Antibody substitutions against a Stenotrophomonas DUF192 domain-containing protein

Target sequence: MQRLALYRQGHCLLADVGHARRWHQRARGLLLRAPLQPGQGLLIEPCASVHTCFMGYALDLVFLDRAQRVLGWRENLPPWRAAGLRGAHATLELPAGSLIGLGLQIGQALHWQPSPPAPSTDATDMETP

Starting antibody Fv, with heavy and light chains each numbered sequentially: VH: EVQLQQSGAELVRAGSSVKMSCKASGYTFTDHYMNWVKQRPGQGLEWIGYIDPEDGNTKYNEKFKGKTTLTVDKSSSTAYMQLRSLTSEDSAVYFCARELYEGQTSAFDYWGQGTTLTVSS VL: DISMTQGTSSLSARLGDRVTISCRASQDIQKNLNWYQQKPDGTVSLLIYYANKLHSGVPSRFSGSGSGTDYSLTISTLEQEDIATYFCQQDFTLSDTFGGGTKLEIK

Every structure and binding outcome here is a computed prediction, with nothing measured.

1. Heavy Ser106, in CDR-H3, rests against target Arg86. What does Ser106 to Gln do to affinity? It reduces predicted affinity, so the starting design remains the baseline. Gln adds contact with target Leu85 and a hydrogen bond to the Arg86 backbone, but heavy Gln104 loses its backbone hydrogen bond with target Leu71. The longer side chain may gain its contacts by displacing the loop.

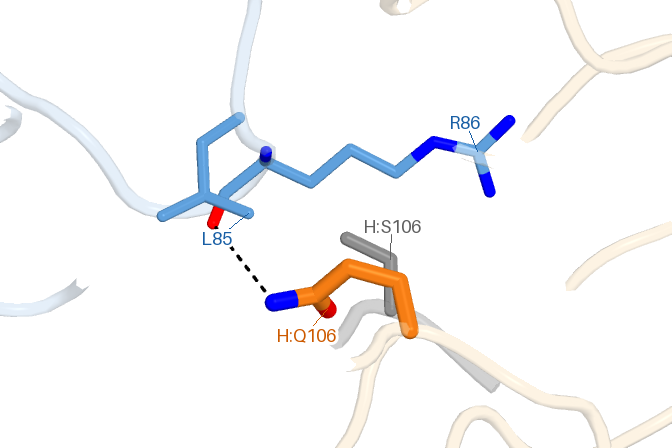
Heavy Ser106 to Gln beside target Leu85 and Arg86, with the old side chain gray, the new one orange and target residues blue. Dashes in these pictures mark polar contacts in a single prediction; the discussion ignores those that don't recur across predictions.

2. In CDR-H3, heavy Glu99 touches target Arg86, while heavy Gln104 meets target Gly72 and Ile106 and hydrogen-bonds to the Leu71 and Trp73 backbone. In CDR-L1, light Gln27 grazes target Arg81 and Ala82, and light Asn32 grazes target Arg74. How would heavy Glu99 to Thr and Gln104 to Asn, with light Gln27 to Asp and Asn32 to Phe, change engagement? They strengthen predicted engagement, and this mutant becomes the baseline. Heavy Thr99 still touches target Arg86. Heavy Asn104 gives up target Leu71 and Ile106 but hydrogen-bonds to Arg74. Light Phe32 lies against target Arg74, while target Arg81 gains contact with light Asp27 and a hydrogen bond with the light Asp28 backbone. An aromatic face and an acid plausibly suit these arginines, though no substitution can be credited alone.

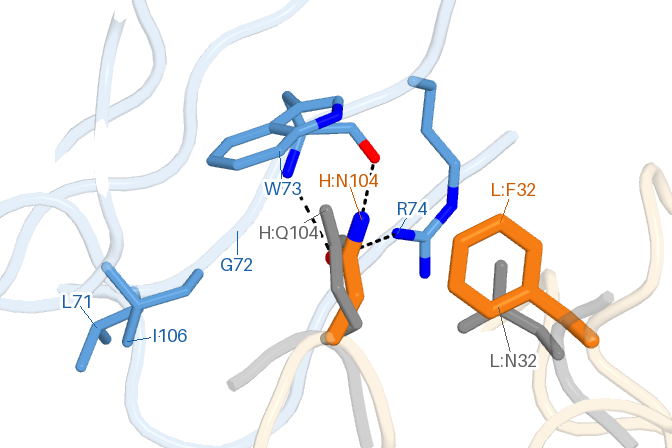
Heavy Gln104 to Asn and light Asn32 to Phe, with target Leu71 through Arg74 and Ile106.

3. Heavy Asn104 touches target Gly72 and hydrogen-bonds to Trp73 and Arg74, and light Asp96, in CDR-L3, forms a salt bridge with target Arg86. What do heavy Asn104 to Leu and light Asp96 to Glu do to the interaction? They greatly loosen the modelled interaction, and the baseline stays. No reliable pose emerges. Leu lacks a polar side chain, and Glu may be too long despite keeping the charge, so either could be responsible.

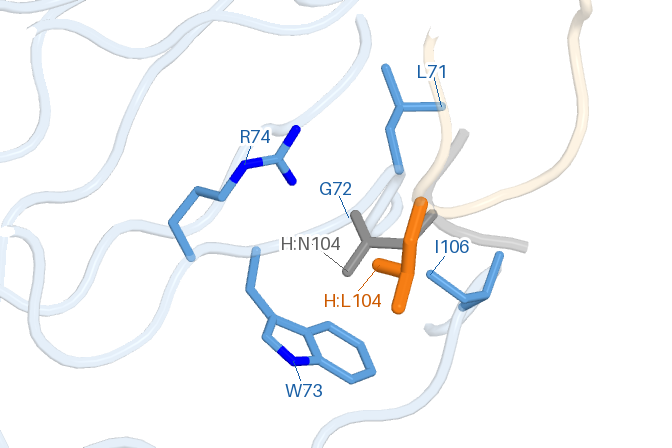
Heavy Asn104 to Leu, with target Leu71 through Arg74 and Ile106.

4. In CDR-L1, the light Asp28 backbone hydrogen-bonds to target Arg81, and light Gln30 to the target Glu75 backbone. Heavy Asn104 and light Asp96 hold the contacts just described. If the baseline acquires heavy Asn104 to His plus light Asp28 to Tyr, Gln30 to His and Asp96 to Gln, which way does binding move? Sharply downward, by prediction, so none is kept. The complex cannot be modelled with confidence. Losing the charge opposite target Arg86 is one possible cause among several.

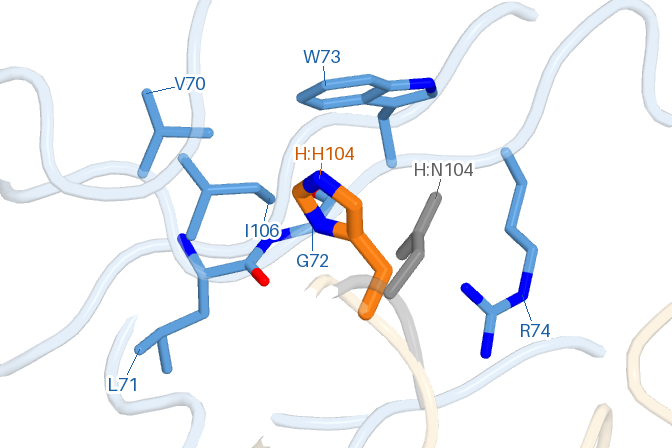
Heavy Asn104 to His, overlaid on the baseline pose, with target Val70 through Arg74 and Ile106.

5. Light Asp96 pairs with the positive charge of target Arg86. What does Asp96 to Ser alone do to affinity? Predicted affinity falls steeply, and Asp stays. The mutant has no dependable pose. Ser is shorter and neutral, which suggests that the salt bridge anchors the interface. Disturbing it could also account for the previous two results.

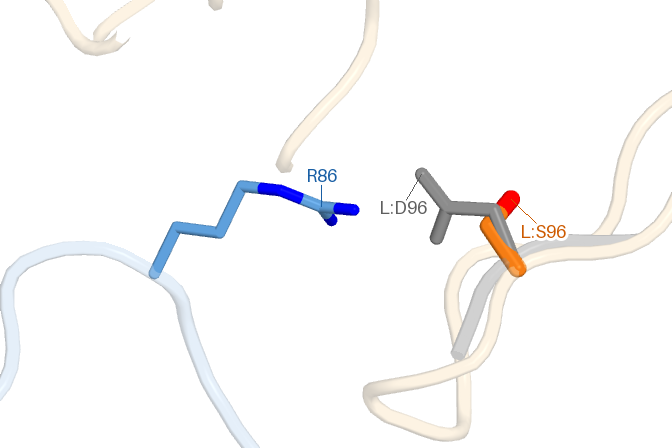
Light Asp96 to Ser, overlaid on the baseline pose, with target Arg86.

6. Light Ile29, in CDR-L1, makes no lasting contact with the target. How would Ile29 to Leu change engagement? It leaves predicted engagement about the same, and the baseline keeps Ile. Leu also stays off the target, although light Thr93 gains contact with target Ala82. Exchanging similar hydrophobic side chains here probably disturbs little.

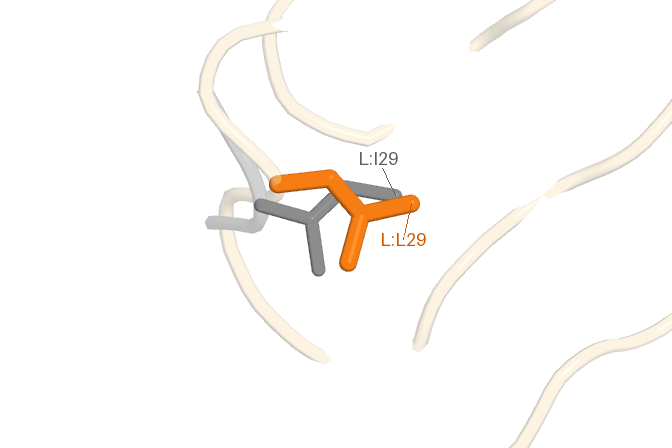
Light Ile29 to Leu, with no target residue near enough to draw.

7. Neither heavy Asp31, in CDR-H1, nor light Tyr50, in CDR-L2, steadily touches the target. What do heavy Asp31 to Lys and light Tyr50 to Leu do to the interaction? They tighten the predicted interaction, and both enter the baseline. Neither new residue makes steady contact, but heavy Asn104 gains a backbone-to-backbone hydrogen bond with target Leu71. An indirect effect on CDR-H3 is possible, though the contacts do not show how it arises or from which substitution.

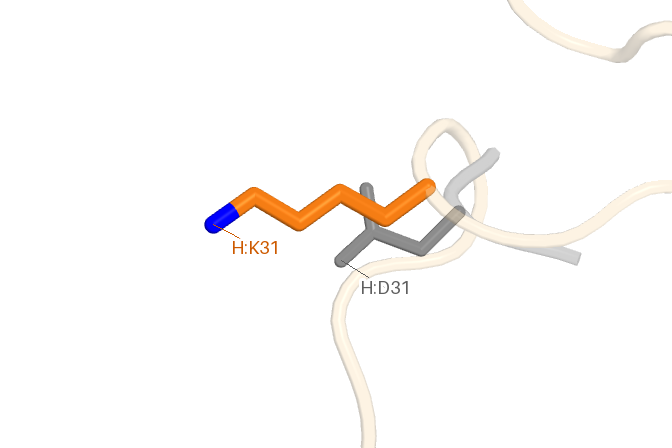
Heavy Asp31 to Lys, with no target residue near enough to draw.

8. Light Phe92, in CDR-L3, nestles against target Arg74, Leu77 and Ala83, and its backbone hydrogen-bonds to target Arg74 and Gly84. If the baseline takes on Phe92 to Asp, which direction does binding move? Far downward in the prediction, so Phe stays. No convincing bound arrangement appears. Although an acid might pair with arginine, this partly hydrophobic patch seems to need a large nonpolar surface over it.

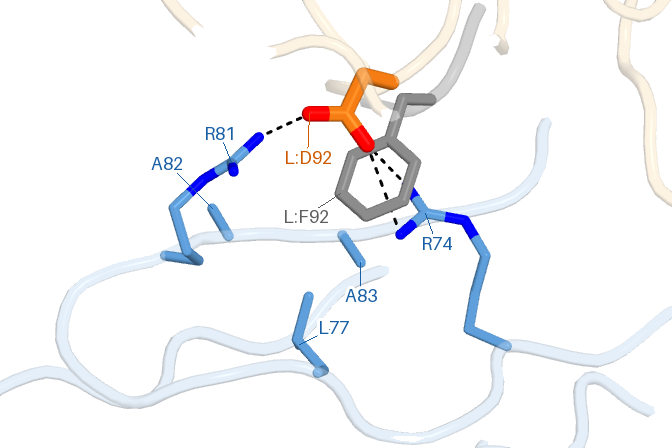
Light Phe92 to Asp, with target Arg74, Leu77, Arg81, Ala82 and Ala83.

9. In CDR-H2, heavy Tyr50 flanks target Arg86 and heavy Asp55 forms a salt bridge with target Arg66. Heavy Thr105 brushes target Leu85, and the light Asp91 backbone hydrogen-bonds to target Arg74. What do heavy Tyr50 to Lys, Asp55 to Met and Thr105 to Lys, with light Asp91 to Leu, do to affinity? They greatly reduce computed affinity and are dropped. The pose is uncertain. Removing acids and adding lysines plausibly works against an arginine-rich site, but the individual effects cannot be separated.

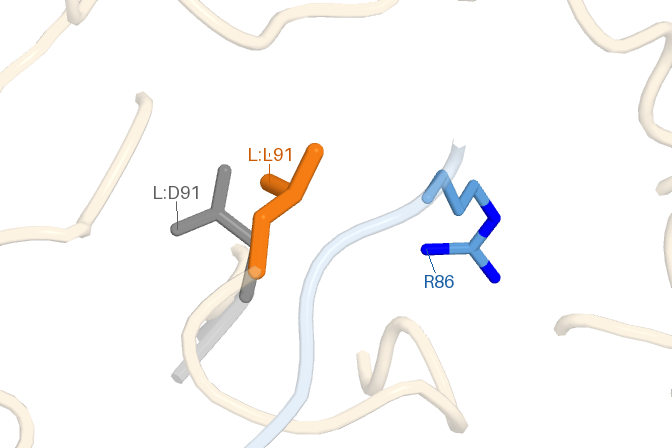
Light Asp91 to Leu, overlaid on the baseline pose, with target Arg86.

10. Heavy Glu102, in CDR-H3, has no consistent partner on the target. How would Glu102 to Gly change engagement? It strengthens modelled engagement, and Gly joins the baseline. Gly only skims target Leu71 and Ile106, too little to explain the gain. It may let the loop turn more comfortably, or help by removing a charge near hydrophobic residues.

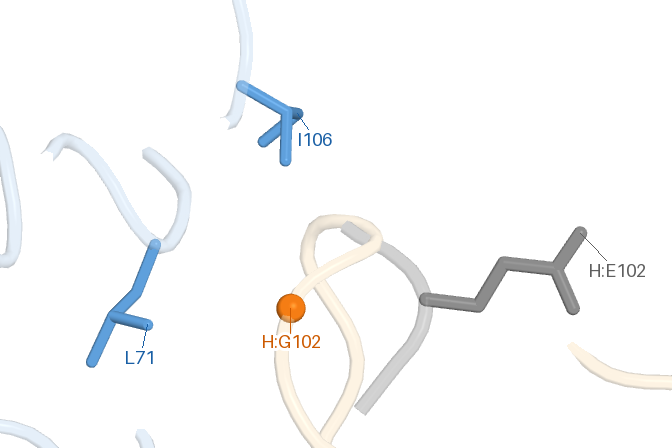
Heavy Glu102 to Gly, with target Leu71 and Ile106.

11. Heavy Asn35, in CDR-H1, hydrogen-bonds to target Arg86, which heavy Phe108 in CDR-H3 also touches. Light Phe92 covers target Arg74, Leu77 and Ala83, and light Thr93 grazes target Ala82 through Gly84 and Arg86. What do heavy Asn35 to Tyr and Phe108 to Gln, with light Phe92 to Glu and Thr93 to Gln, do to the interaction? They are predicted to loosen it severely, and the baseline stands. No trustworthy pose is found. An acid replacing light Phe92 echoes mutant 8, and reshaping the pocket around target Arg86 may add to the cost.

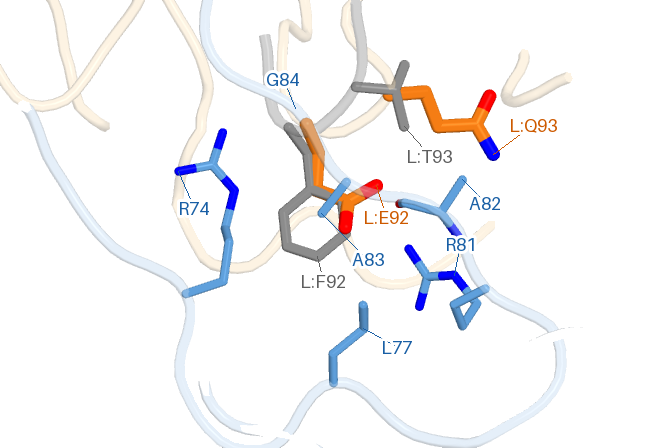
Light Phe92 to Glu and Thr93 to Gln, overlaid on the baseline pose, with target Arg74, Leu77 and Arg81 through Gly84.

12. Heavy Asn104 now sits against target Gly72 and hydrogen-bonds to the target backbone at Leu71 and Trp73. If the baseline acquires Asn104 to Ile, where does binding go? Predicted binding drops a long way, so Asn is retained. Ile touches target Gly72 and Ile106 but makes none of those hydrogen bonds. Heavy Tyr101 also loses its hydrogen bond to target Asp65 and its contact with Leu71. A branched, nonpolar side chain probably pairs poorly with this strand and unsettles the neighbouring loop residues.

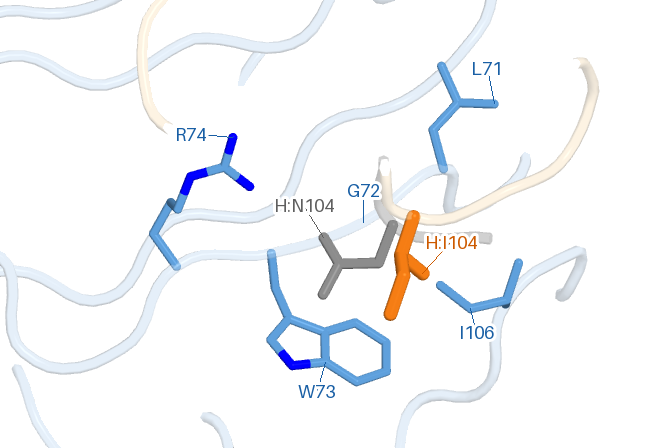
Heavy Asn104 to Ile, with target Leu71 through Arg74 and Ile106.

13. Light Leu94, in CDR-L3, fits among target Ala48, Ser49, Gly84, Leu85 and Arg86, and its backbone hydrogen-bonds to that arginine. What does Leu94 to Pro do to affinity? It reduces expected affinity, and Leu stays. Pro keeps only the contact with target Ser49. Its ring has less reach and constrains the backbone, which likely costs both the packing and the hydrogen bond.

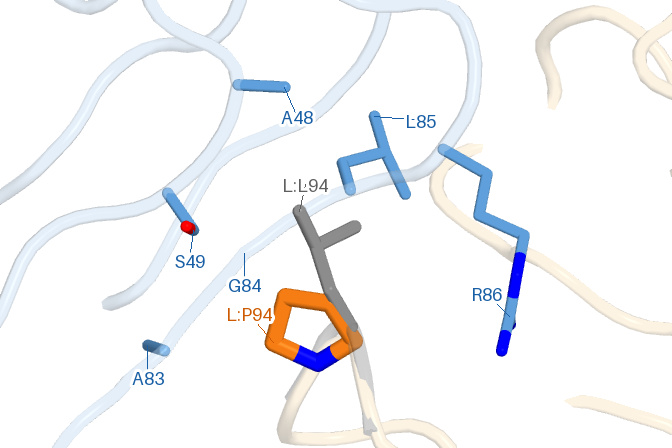
Light Leu94 to Pro, with target Ala48, Ser49 and Ala83 through Arg86.

14. Heavy Tyr50 and light Asp96 hold target Arg86, light Phe32 leans on target Arg74, and light Thr93 brushes the target around Ala83. How would heavy Tyr50 to Trp, with light Phe32 to Gly, Thr93 to Ile and Asp96 to Trp, change engagement? They weaken predicted engagement drastically, leaving the baseline unchanged. The mutant cannot be placed reliably. Losing light Asp96 may be enough, as in mutant 5, though crowding by the tryptophans and removal of the light Phe32 ring could contribute.

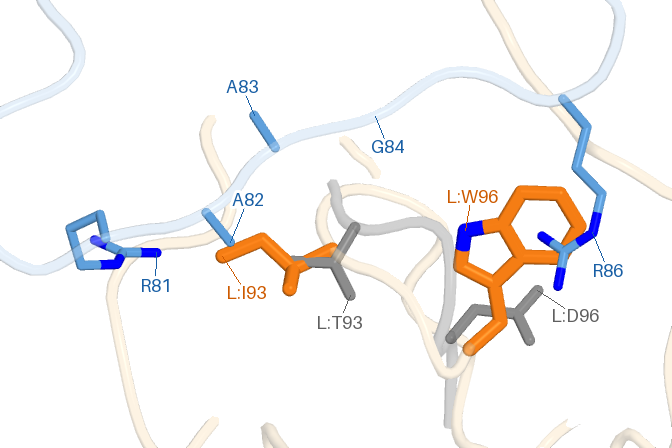
Light Thr93 to Ile and Asp96 to Trp, overlaid on the baseline pose, with target Arg81 through Gly84 and Arg86.

The best design overall is mutant 10, predicted to bind far better than the start, with a confidently modelled interface. It carries heavy Asp31 to Lys, Glu99 to Thr, Glu102 to Gly and Gln104 to Asn, plus light Gln27 to Asp, Asn32 to Phe and Tyr50 to Leu.

Final sequence: VH: EVQLQQSGAELVRAGSSVKMSCKASGYTFTKHYMNWVKQRPGQGLEWIGYIDPEDGNTKYNEKFKGKTTLTVDKSSSTAYMQLRSLTSEDSAVYFCARTLYGGNTSAFDYWGQGTTLTVSS VL: DISMTQGTSSLSARLGDRVTISCRASDDIQKFLNWYQQKPDGTVSLLIYLANKLHSGVPSRFSGSGSGTDYSLTISTLEQEDIATYFCQQDFTLSDTFGGGTKLEIK

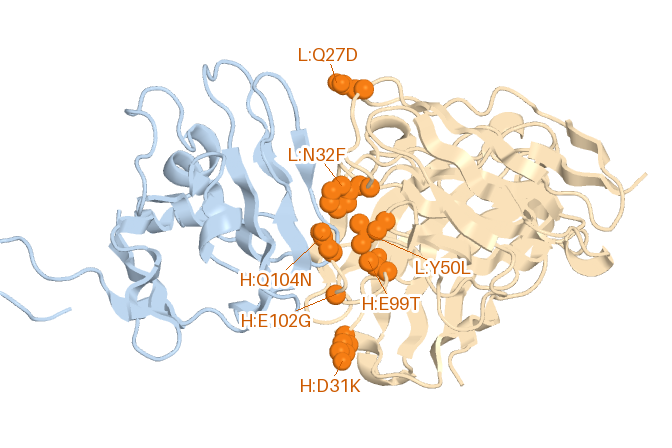
The whole final complex, with the target pale blue, the binder pale orange and side chains that differ from the start as orange spheres.

What does this target want from a binder? The predictions favor acids and aromatic rings around its arginines. Target Arg86 is central, with a salt bridge from light Asp96, a hydrogen bond from heavy Asn35, and packing from heavy Tyr33, Trp47, Tyr50 and Phe108. Heavy Asp52 and Asp55 pair with target Arg66, light Asp27 pairs with target Arg81, and light Phe32 covers target Arg74, although these four are never tested singly.

The predictions also favor large hydrophobic side chains at light Phe92 and Leu94, a polar amide such as heavy Asn104 along the target strand from Leu71 to Trp73, and Gly at heavy position 102. They argue against losing light Asp96, placing an acid at light 92 or Pro at light 94, and putting Ile at heavy 104 or Gln at heavy 106, where new contacts come at the expense of existing backbone hydrogen bonds.